Replacements in a minibinder against a DinB-like protein

The target is a DinB-like domain-containing protein from Bacillales.

Target sequence: MNSMNPRYELLQRLRNYTEEAIHFKPSAEAWSICQVTDHCLAVAHEYLDAAEACQEATGDSADSKTAFGAELFERGEFPTIKITLPPDMNQPPNNSLLRAELEAELVNLTVRMDEVEKKVVSIPATNRVKHDGFGWLNASEWYALVDMHFRHHERQFSELEQSLKGGS

Starting binder sequence: QFEVYYDPLHYKRMTEKIEELIEELGGRQRRRLREIFEIIKRIIEDRGTEEAYDLLIRLYEAVEYGLLSDEVIEALLRAARRLERR

In silico complex, binder last:
């Protein structure tokens, strides 16, 4: 029931939308379904790059998570707070990708995650790469961030769906 | 300005830009703004709260738009120190 893979859930959502729906922006500053998906994919690959980079990493014996990072991993989820962005910080992701391209990229990400998972099991937990904000994370922690980040955006996808239904 | 859900990307972009802008300043302004920036980063690393991010955004706007009078800098420093003590 609630053990659903968030990437699989997103794939099923995409299959239910037209191209028009996935590119719809509720406002000039808001991201479309396409843009949120593109963002999640880009961030996922960065997290996997960091997980792999842990293999070559050396760190100080004092390296640790920040208190914010420790709380995030204890809860297993990102905070659901909102912030007020200046307009020039809203560098929007790609809104020109086709639905089929987004679906293919989710499948490609899943294949990559399977490959990286096998590598992660052999990387010592003491090998860490620094995350801005969460502190020093090992390979398995970086890997775990991928689906945590997809789940973080599930509310955003639901709100976008409501905008489509409400006649935005 | 507009409201969005927090994402580590926003923090990363904002801190990188603030760093870039502060490095272009000279002397005393650079040192004072660096102090404020480091306090705010510590607060966020301890508690990633809306108030802490609002303060980071205030710093970003001050450096981006060059609103760097002694009064503005002192107000930012006072706000950062007050929040850190909580």
């Amino acid at each position: 029931m609630n053990s659903m893979n968030p990437r699989y859930e997103l794939l099923q959502r995409l299959r239910n939308y037209t191209e028009e729906a996935i590119h719809f922006k509720p406002s000039a500053e808001a991201w479309s379904i396409c843009q949120v998906t593109d963002h999640c994919l880009a961030v996922a690959h960065e997290y996997l790059d960091a997980a792999e980079a842990c293999q070559e990493a050396t760190g100080d014996s004092a390296d640790s998570k920040t208190a914010f990072g420790a709380e995030l991993f204890e809860r297993g989820e990102f905070p659901t707070i909102k912030i007020t962005l200046p307009p020039d910080m809203n560098q929007p992701p790609n809104n020109s990708l086709l639905r089929a391209e987004l679906e293919a990229e989710l499948v490609n990400l899943t294949v990559r995650m399977d490959e990286v998972e096998k590598k992660v099991v052999s990387i010592p937990a003491t090998n860490r790469v620094k995350h801005d904000g969460f502190g020093w994370l090992n390979a398995s922690e970086w890997y775990a961030l991928v689906d945590m980040h997809f789940r973080h955006h599930e509310r955003q996808f639901s709100e976008l769906e409501q905008s489509l239904k409400g006649g935005s | 300005q507009f409201e969005v859900y927090y994402d580590p990307l926003h923090y990363k972009r904002m801190t990188e830009k603030i760093e870039e802008l502060i490095e272009e300043l000279g002397g005393r302004q650079r040192r004072r703004l660096r102090e404020i920036f480091e306090i705010i980063k510590r607060i966020i690393e301890d508690r990633g709260t809306e108030e802490a991010y609002d303060l980071l955004i205030r710093l970003y706007e001050a450096v981006e738009y060059g609103l760097l009078s002694d009064e503005v800098i002192e107000a930012l420093l006072r706000a950062a120190r007050r929040l850190e003590r909580r």

Every structure and every change in binding described here is predicted by computation, not measured.

Q: Is the Tyr53Phe mutant predicted to be a better binder than the starting design?

A: Yes, it is, and it becomes the current lead. Position 53 lies in the binder's third helix, and either ring rests against the target's Ile81 and Ile83. The replacement removes only a hydroxyl, which suggests that these hydrophobic side chains prefer a wholly nonpolar neighbour.

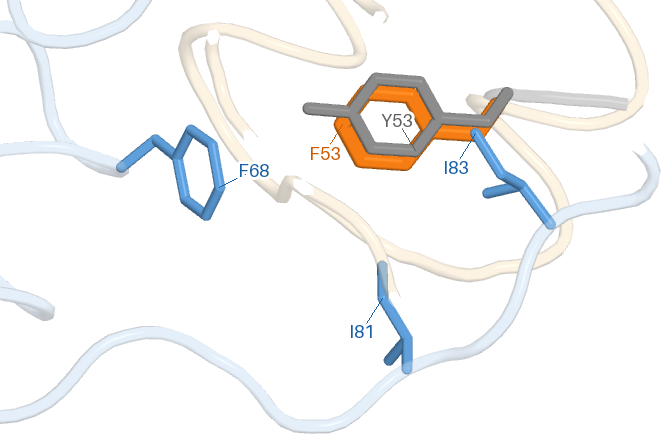
Tyr53Phe is shown with the old side chain in gray, the new one in orange and the target's Phe68, Ile81 and Ile83 in blue. Each close-up shows one of several predicted models, with close polar atoms joined by dashes; some don't hold up in repeat predictions, and the text doesn't count them.

Q: Would Val4Gln + Asp46Ile outcompete the current lead for the target?

A: No, it is predicted to lose. In the binder's strand, Gln4 keeps the backbone hydrogen bond to target Ile83, but neither it nor binder His10 still nestles against that residue. Position 46 only grazes the target either way. A polar glutamine may suit this hydrophobic spot less well than valine, though the two replacements are not tested separately.

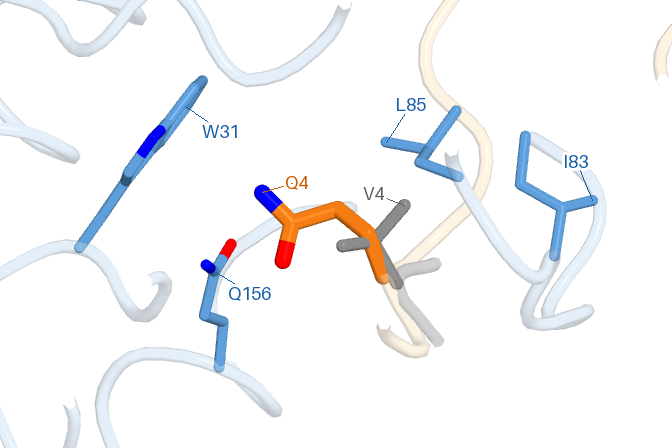
Val4Gln is shown with the target's Trp31, Ile83, Leu85 and Gln156.

Q: Would Phe2Pro + Gly48Glu bind more weakly than the current lead, or more strongly?

A: Far more weakly, according to the prediction. Proline has no backbone NH to donate, and binder position 2 loses its hydrogen bond to target Leu85, along with its packing against Leu85, Pro87 and Asn90. In a binder loop, Glu48 gains contact with target Phe68. Broken strand pairing is a plausible cause, but losing the flexible glycine could also matter.

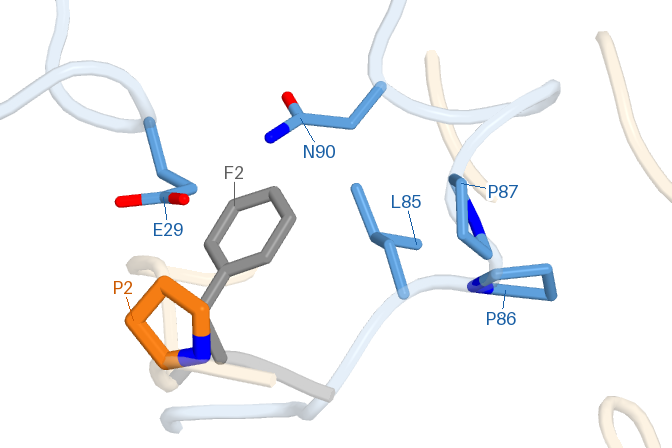
Phe2Pro is shown with the target's Glu29, Leu85, Pro87 and Asn90.

Q: Does Phe2Val + Tyr5Trp weaken or strengthen the binder's grip?

A: Neither; the predicted grip is essentially unchanged, and the current lead stays. Binder Val2 gives up the same packing as proline but preserves the backbone bond to target Leu85. Further along the strand, the larger Trp5 adds contact with target Thr80 and Ile81 and still hydrogen-bonds to Glu159. The replacements may offset each other, or each may matter little.

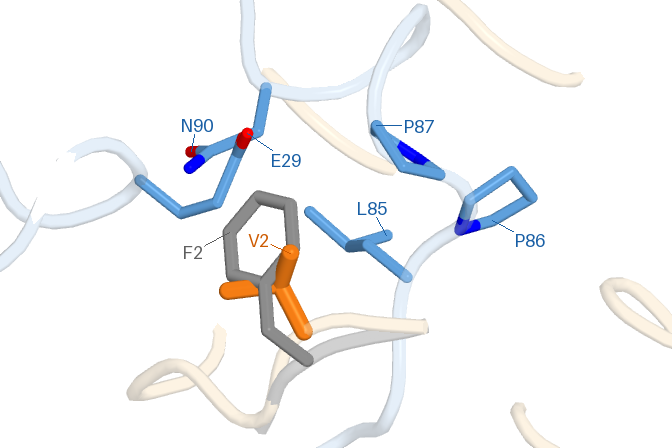
Phe2Val is shown with the target's Glu29, Leu85, Pro87 and Asn90.

Q: What happens to binding when the binder carries Phe2Val + Tyr5Trp + Asp54Asn?

A: Predicted binding stays level, so the mutant is not kept. The binder's Val2 and Trp5 behave much as before. The added replacement removes a charge from the third helix, where neither Asp54 nor Asn54 makes lasting contact with the target, and it appears neutral in this setting.

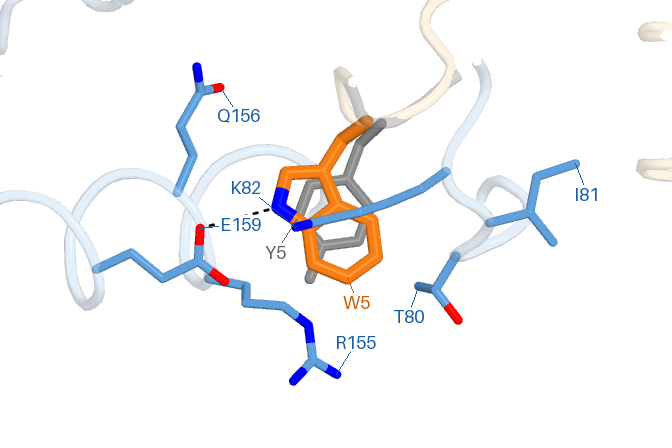
Tyr5Trp is shown with the target's Thr80, Ile81, Lys82, Arg155 and Glu159.

Q: Does Glu45Gln + Ile57Leu improve the fit at the interface?

A: No, computed binding is unchanged, and the current lead stays. In the binder's second helix, Gln45 retains the backbone bonds to target Ala67 and Phe68 and adds hydrogen bonds to Thr66 and Asp132. Binder Leu57 meets target Thr84 and Pro86 just as isoleucine does. Packing lost elsewhere, at target Ile83, Asp88 and Met89, may cancel any gain.

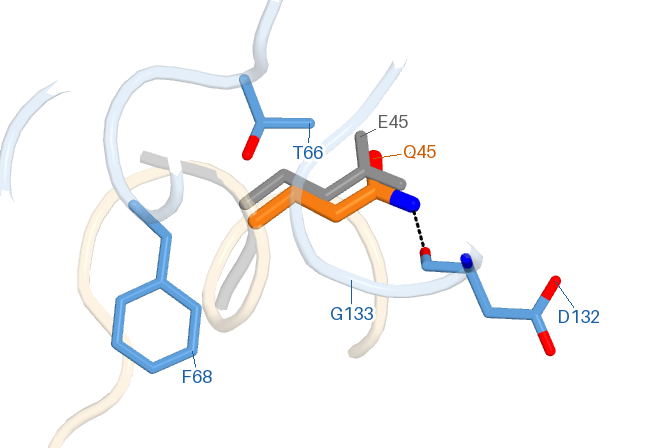
Glu45Gln is shown with the target's Thr66, Phe68, Asp132 and Gly133.

Q: Is Gln1Leu + Pro8Tyr a better binder than the current lead?

A: No, it is predicted to be far poorer. Pro8, at the start of the binder's first helix, sits against target Phe78 and Phe134, whereas tyrosine leaves them for Tyr47 and His131. At the binder's tip, Leu1 gains contact with target Thr84, Leu85 and Pro86. The compact proline may fit the aromatic patch as a bulky ring cannot, though its part is not isolated.

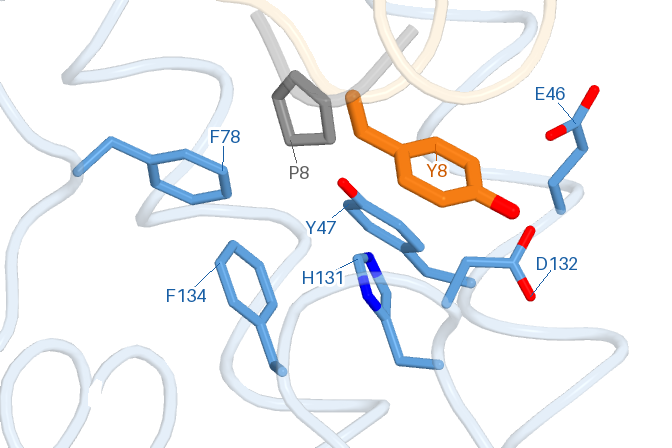
Pro8Tyr is shown with the target's Tyr47, Phe78, His131 and Phe134.

Q: Would Tyr6Asn + Leu9Ile outcompete the current lead?

A: Plausibly not; they are modelled as evenly matched, and the mutant is set aside. Binder Asn6 trades the ring's contacts with target Phe68 and Pro79 for contact with Ile83, while its backbone still bonds to Ile81 and His152. Binder Ile9, like leucine, leans on target His39. The backbone may matter more than the ring at loop position 6.

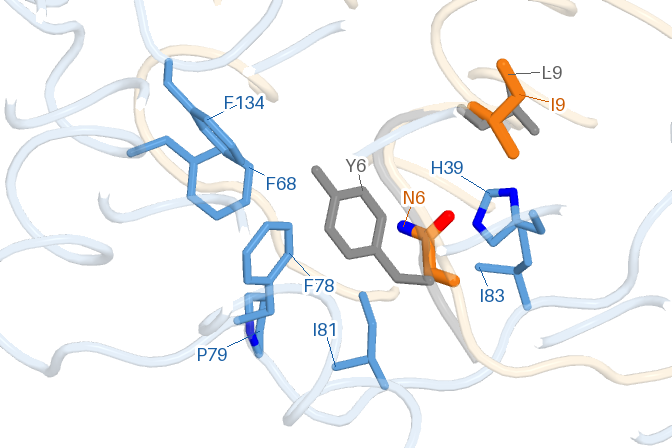
Tyr6Asn + Leu9Ile is shown with the target's His39, Phe68, Pro79, Ile81 and Ile83.

Q: Would Arg13Gln + Lys17His bind more weakly or more strongly?

A: More weakly, the prediction says. In the binder's first helix, position 13 shifts from target Gln91 to Met89, and position 17 loses its faint contact with Met89. Both replacements remove positive charge near a target segment containing Asp88. That could be unfavorable, but neither old residue forms a salt bridge, so the contacts leave the cause unclear.

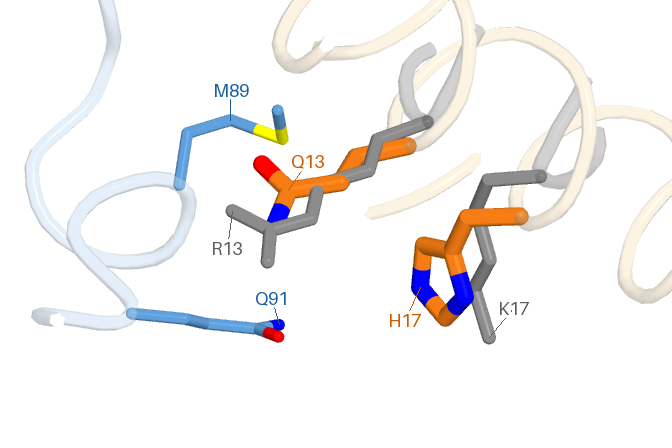
Arg13Gln + Lys17His is shown with the target's Met89 and Gln91.

Q: Does Pro8His + Glu50Leu weaken or strengthen the grip on the target?

A: It greatly weakens the predicted grip. Binder His8 hydrogen-bonds to target Tyr47 but abandons Phe78 and Phe134, and binder Tyr6 loses touch with target Pro79. Position 50 only skims the target before and after. The same losses occur with Tyr8, supporting the inference that proline both fills the aromatic patch and positions the preceding loop.

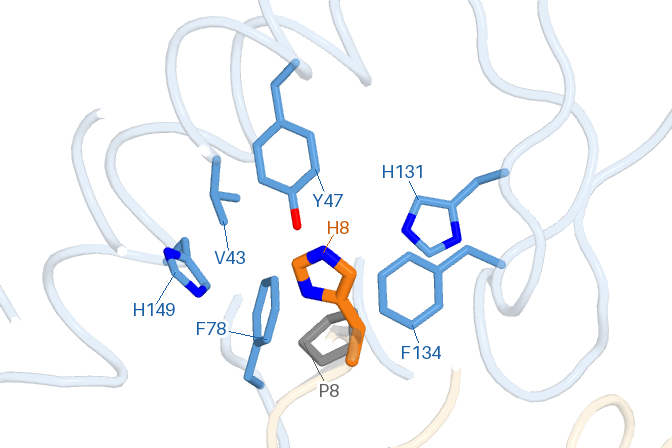
Pro8His is shown with the target's Tyr47, Phe78 and Phe134.

Q: What happens to binding with Phe2Val + His10Tyr + Asp54Asn?

A: Predicted binding improves, and this mutant becomes the current lead. In the first helix, binder Tyr10 keeps histidine's contacts with target Ile83 and Leu85, reaches Trp31 and hydrogen-bonds to Asn90. Binder Val2 preserves the strand pairing, and Asn54 merely brushes the target. Those two appeared earlier in a level mutant, so the longer, hydroxyl-tipped ring is the likeliest contributor, although it is not tested alone.

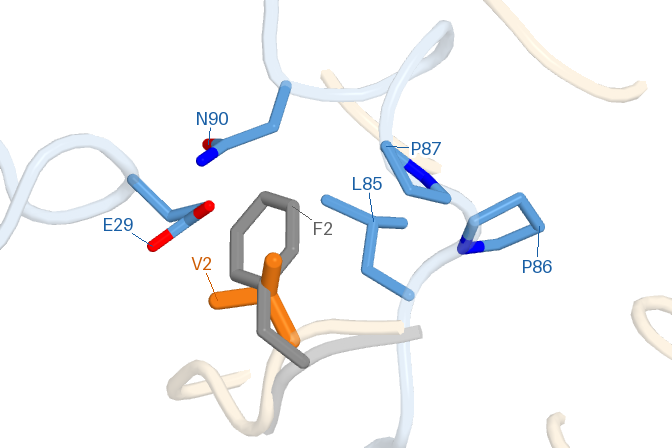
Phe2Val is shown with the target's Glu29, Leu85, Pro86, Pro87 and Asn90.

Q: Does Glu45Tyr + Glu64Met improve complementarity with the target?

A: No, computed binding worsens sharply. Binder Tyr45 keeps the backbone bonds to target Ala67 and Phe68 but loses the one to Thr66. In the third helix, Met64 removes a negative charge close to target Asp88, which ought to relieve repulsion. These modest contact changes do not explain so large a decline.

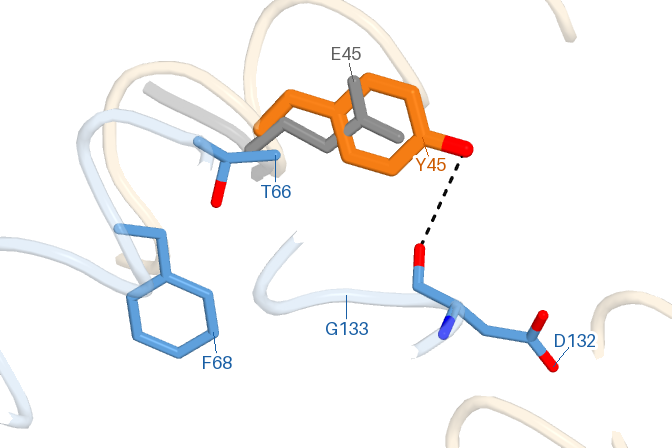
Glu45Tyr is shown with the target's Thr66, Phe68, Asp132 and Gly133.

Q: Is Glu3Lys + Asp46Tyr + Glu61Phe a better binder than the current lead?

A: No, it is expected to be poorer. Glu3 in the binder's strand forms a salt bridge with target Lys82, and lysine puts a like charge in its place. Binder Tyr46 gains contacts with target Ala67 and Phe68, while Phe61 settles against target Pro86 as binder Ile57 leaves it. The charge reversal may outweigh the gains, but any of the replacements could contribute.

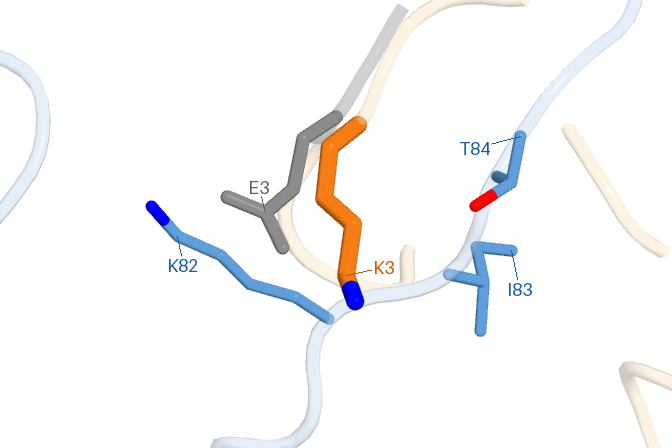
Glu3Lys is shown with the target's Lys82, Ile83 and Thr84.

Q: Would Lys17Val + Ile44Asp + Thr49Val outcompete the current lead?

A: No, it is predicted to lose by a wide margin. The binder's Lys17, Ile44 and Thr49 only lightly touch target Met89, Phe68 and Ile81, respectively. The mutant cannot be placed reliably on the target, so there are no new contacts to interpret. One possibility is that a charge in place of hydrophobic Ile44 unsettles the binder's second helix.

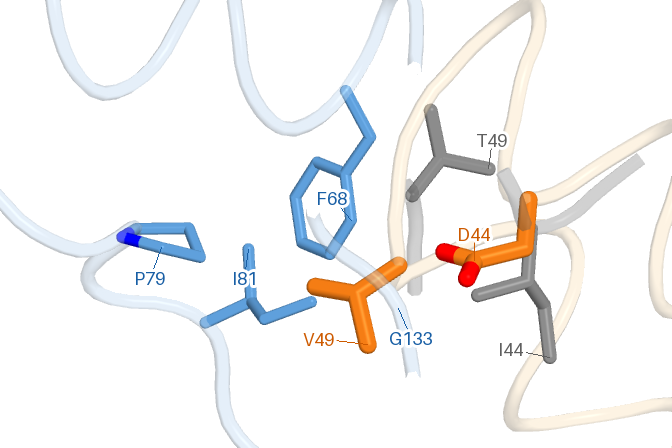
Thr49Val + Ile44Asp is laid onto the earlier design's pose beside the target's Phe68, Pro79, Ile81 and Gly133.

Q: Would Tyr5Trp + Glu38Asp + Glu50Lys bind more weakly or more strongly?

A: Probably neither; predicted binding is roughly equal, and the current lead stays. Binder Trp5 again reaches target Thr80 and Ile81, this time losing the hydrogen bond to Glu159. Binder position 50 loosens its contact with target Ile81, and position 38 has no persistent partner on the target. Once more, a mutant with the larger ring shows no net benefit.

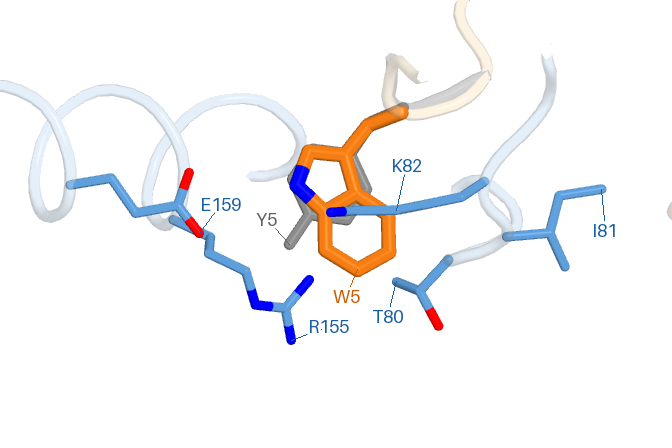
Tyr5Trp is shown with the target's Thr80, Ile81, Lys82, Arg155 and Glu159.

Q: Does Glu50Lys + Ile57Gly weaken or strengthen the binder's grip?

A: It strengthens the predicted grip, and the mutant becomes the current lead. In the third helix, binder position 50 moves from target Ile81 to Lys82, while Gly57 gives up most of isoleucine's contact with target Ile83 and Pro86. Binder Asn54 now hydrogen-bonds to the backbone of target Thr84. Removing bulk may let the helix settle differently, but lost packing and neighbouring lysines do not readily explain a gain, and neither replacement is isolated.

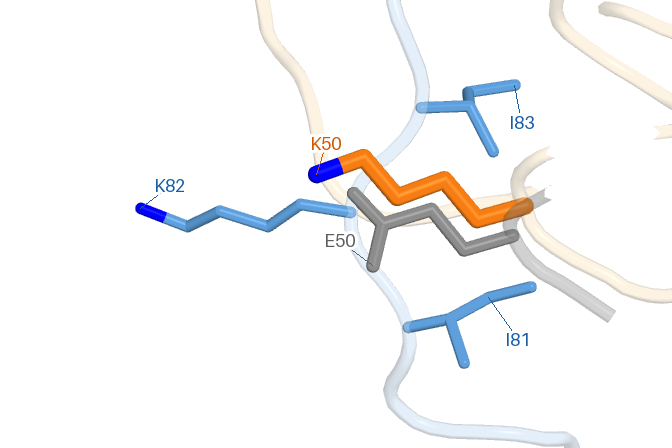
Glu50Lys is shown with the target's Ile81, Lys82 and Ile83.

Q: What happens to binding with Tyr6Val + Pro8Thr + Asp46Phe?

A: Predicted binding deteriorates severely. Binder Val6 keeps its backbone bonds but loses target Phe68 and Pro79, and position 46 remains marginal. Binder Thr8 retains target Phe134 and gains Tyr47 and His131, yet lets go of Phe78. Similar losses at position 6 are tolerated in the Asn6 mutant, so suspicion falls again, without proof, on replacing the proline.

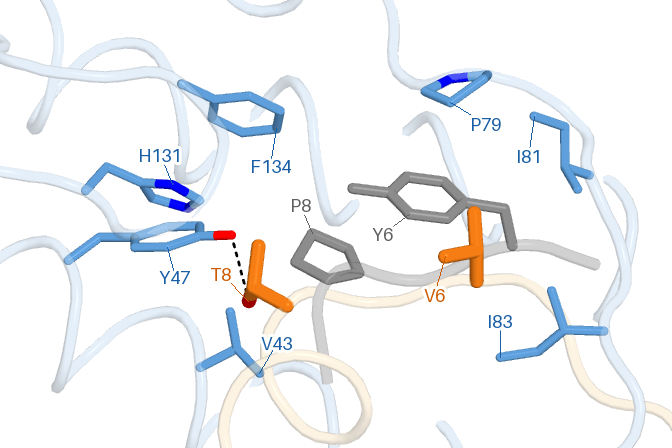
Tyr6Val + Pro8Thr is shown with the target's Tyr47, Pro79, Ile81, Ile83, His131 and Phe134.

Q: Which design comes out best overall?

A: The one carrying Phe2Val + His10Tyr + Glu50Lys + Tyr53Phe + Asp54Asn + Ile57Gly. It is predicted to bind far better than the starting design, and its interface is modelled with confidence.

Final binder sequence: QVEVYYDPLYYKRMTEKIEELIEELGGRQRRRLREIFEIIKRIIEDRGTKEAFNLLGRLYEAVEYGLLSDEVIEALLRAARRLERR

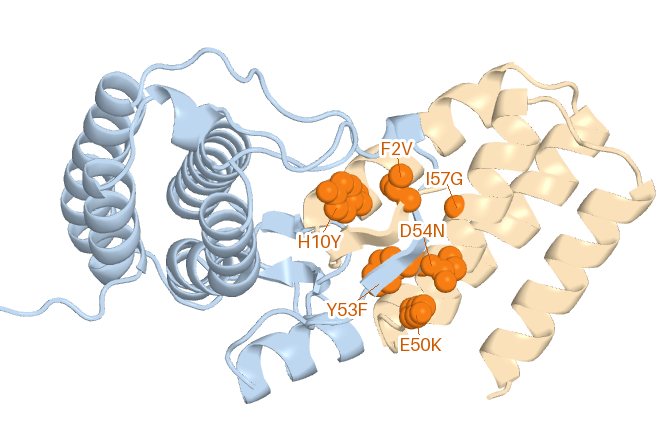
The whole final complex shows the target in pale blue and the binder in pale orange, with side chains that differ from the start as orange spheres.

Q: What does this target want from a binder?

A: The predictions favor a backbone that pairs with target Leu85, Ile83 and Ile81 through binder positions 2, 4 and 6. Valine serves at 2 and 4, glutamate at 3 faces target Lys82, and either tyrosine or tryptophan fits at 5. Binder Asp7, never varied, hydrogen-bonds to target His39, His149 and His153. Beside it, the predictions favor proline at 8, against target Phe78 and Phe134: every mutant replacing it fares far worse.

In the helices, they favor phenylalanine at 53 against target Ile81 and Ile83, the only gain traced to a single replacement, and tyrosine at 10, which combines hydrophobic contact with a hydrogen bond to target Asn90. Binder Lys50 and Gly57 are favored as a pair, with Asn54 bonding to target Thr84. Glutamate or glutamine at 45 holds backbone bonds to target Ala67 and Phe68, and the unvaried binder Tyr60 covers target Pro86, Asp88 and Met89.

The predictions argue against proline at binder position 2, lysine at 3, glutamine at 4, aspartate at 44, tyrosine at 45 with methionine at 64, and removing the positive charges at 13 and 17, although each of these warnings comes from a mutant with several replacements.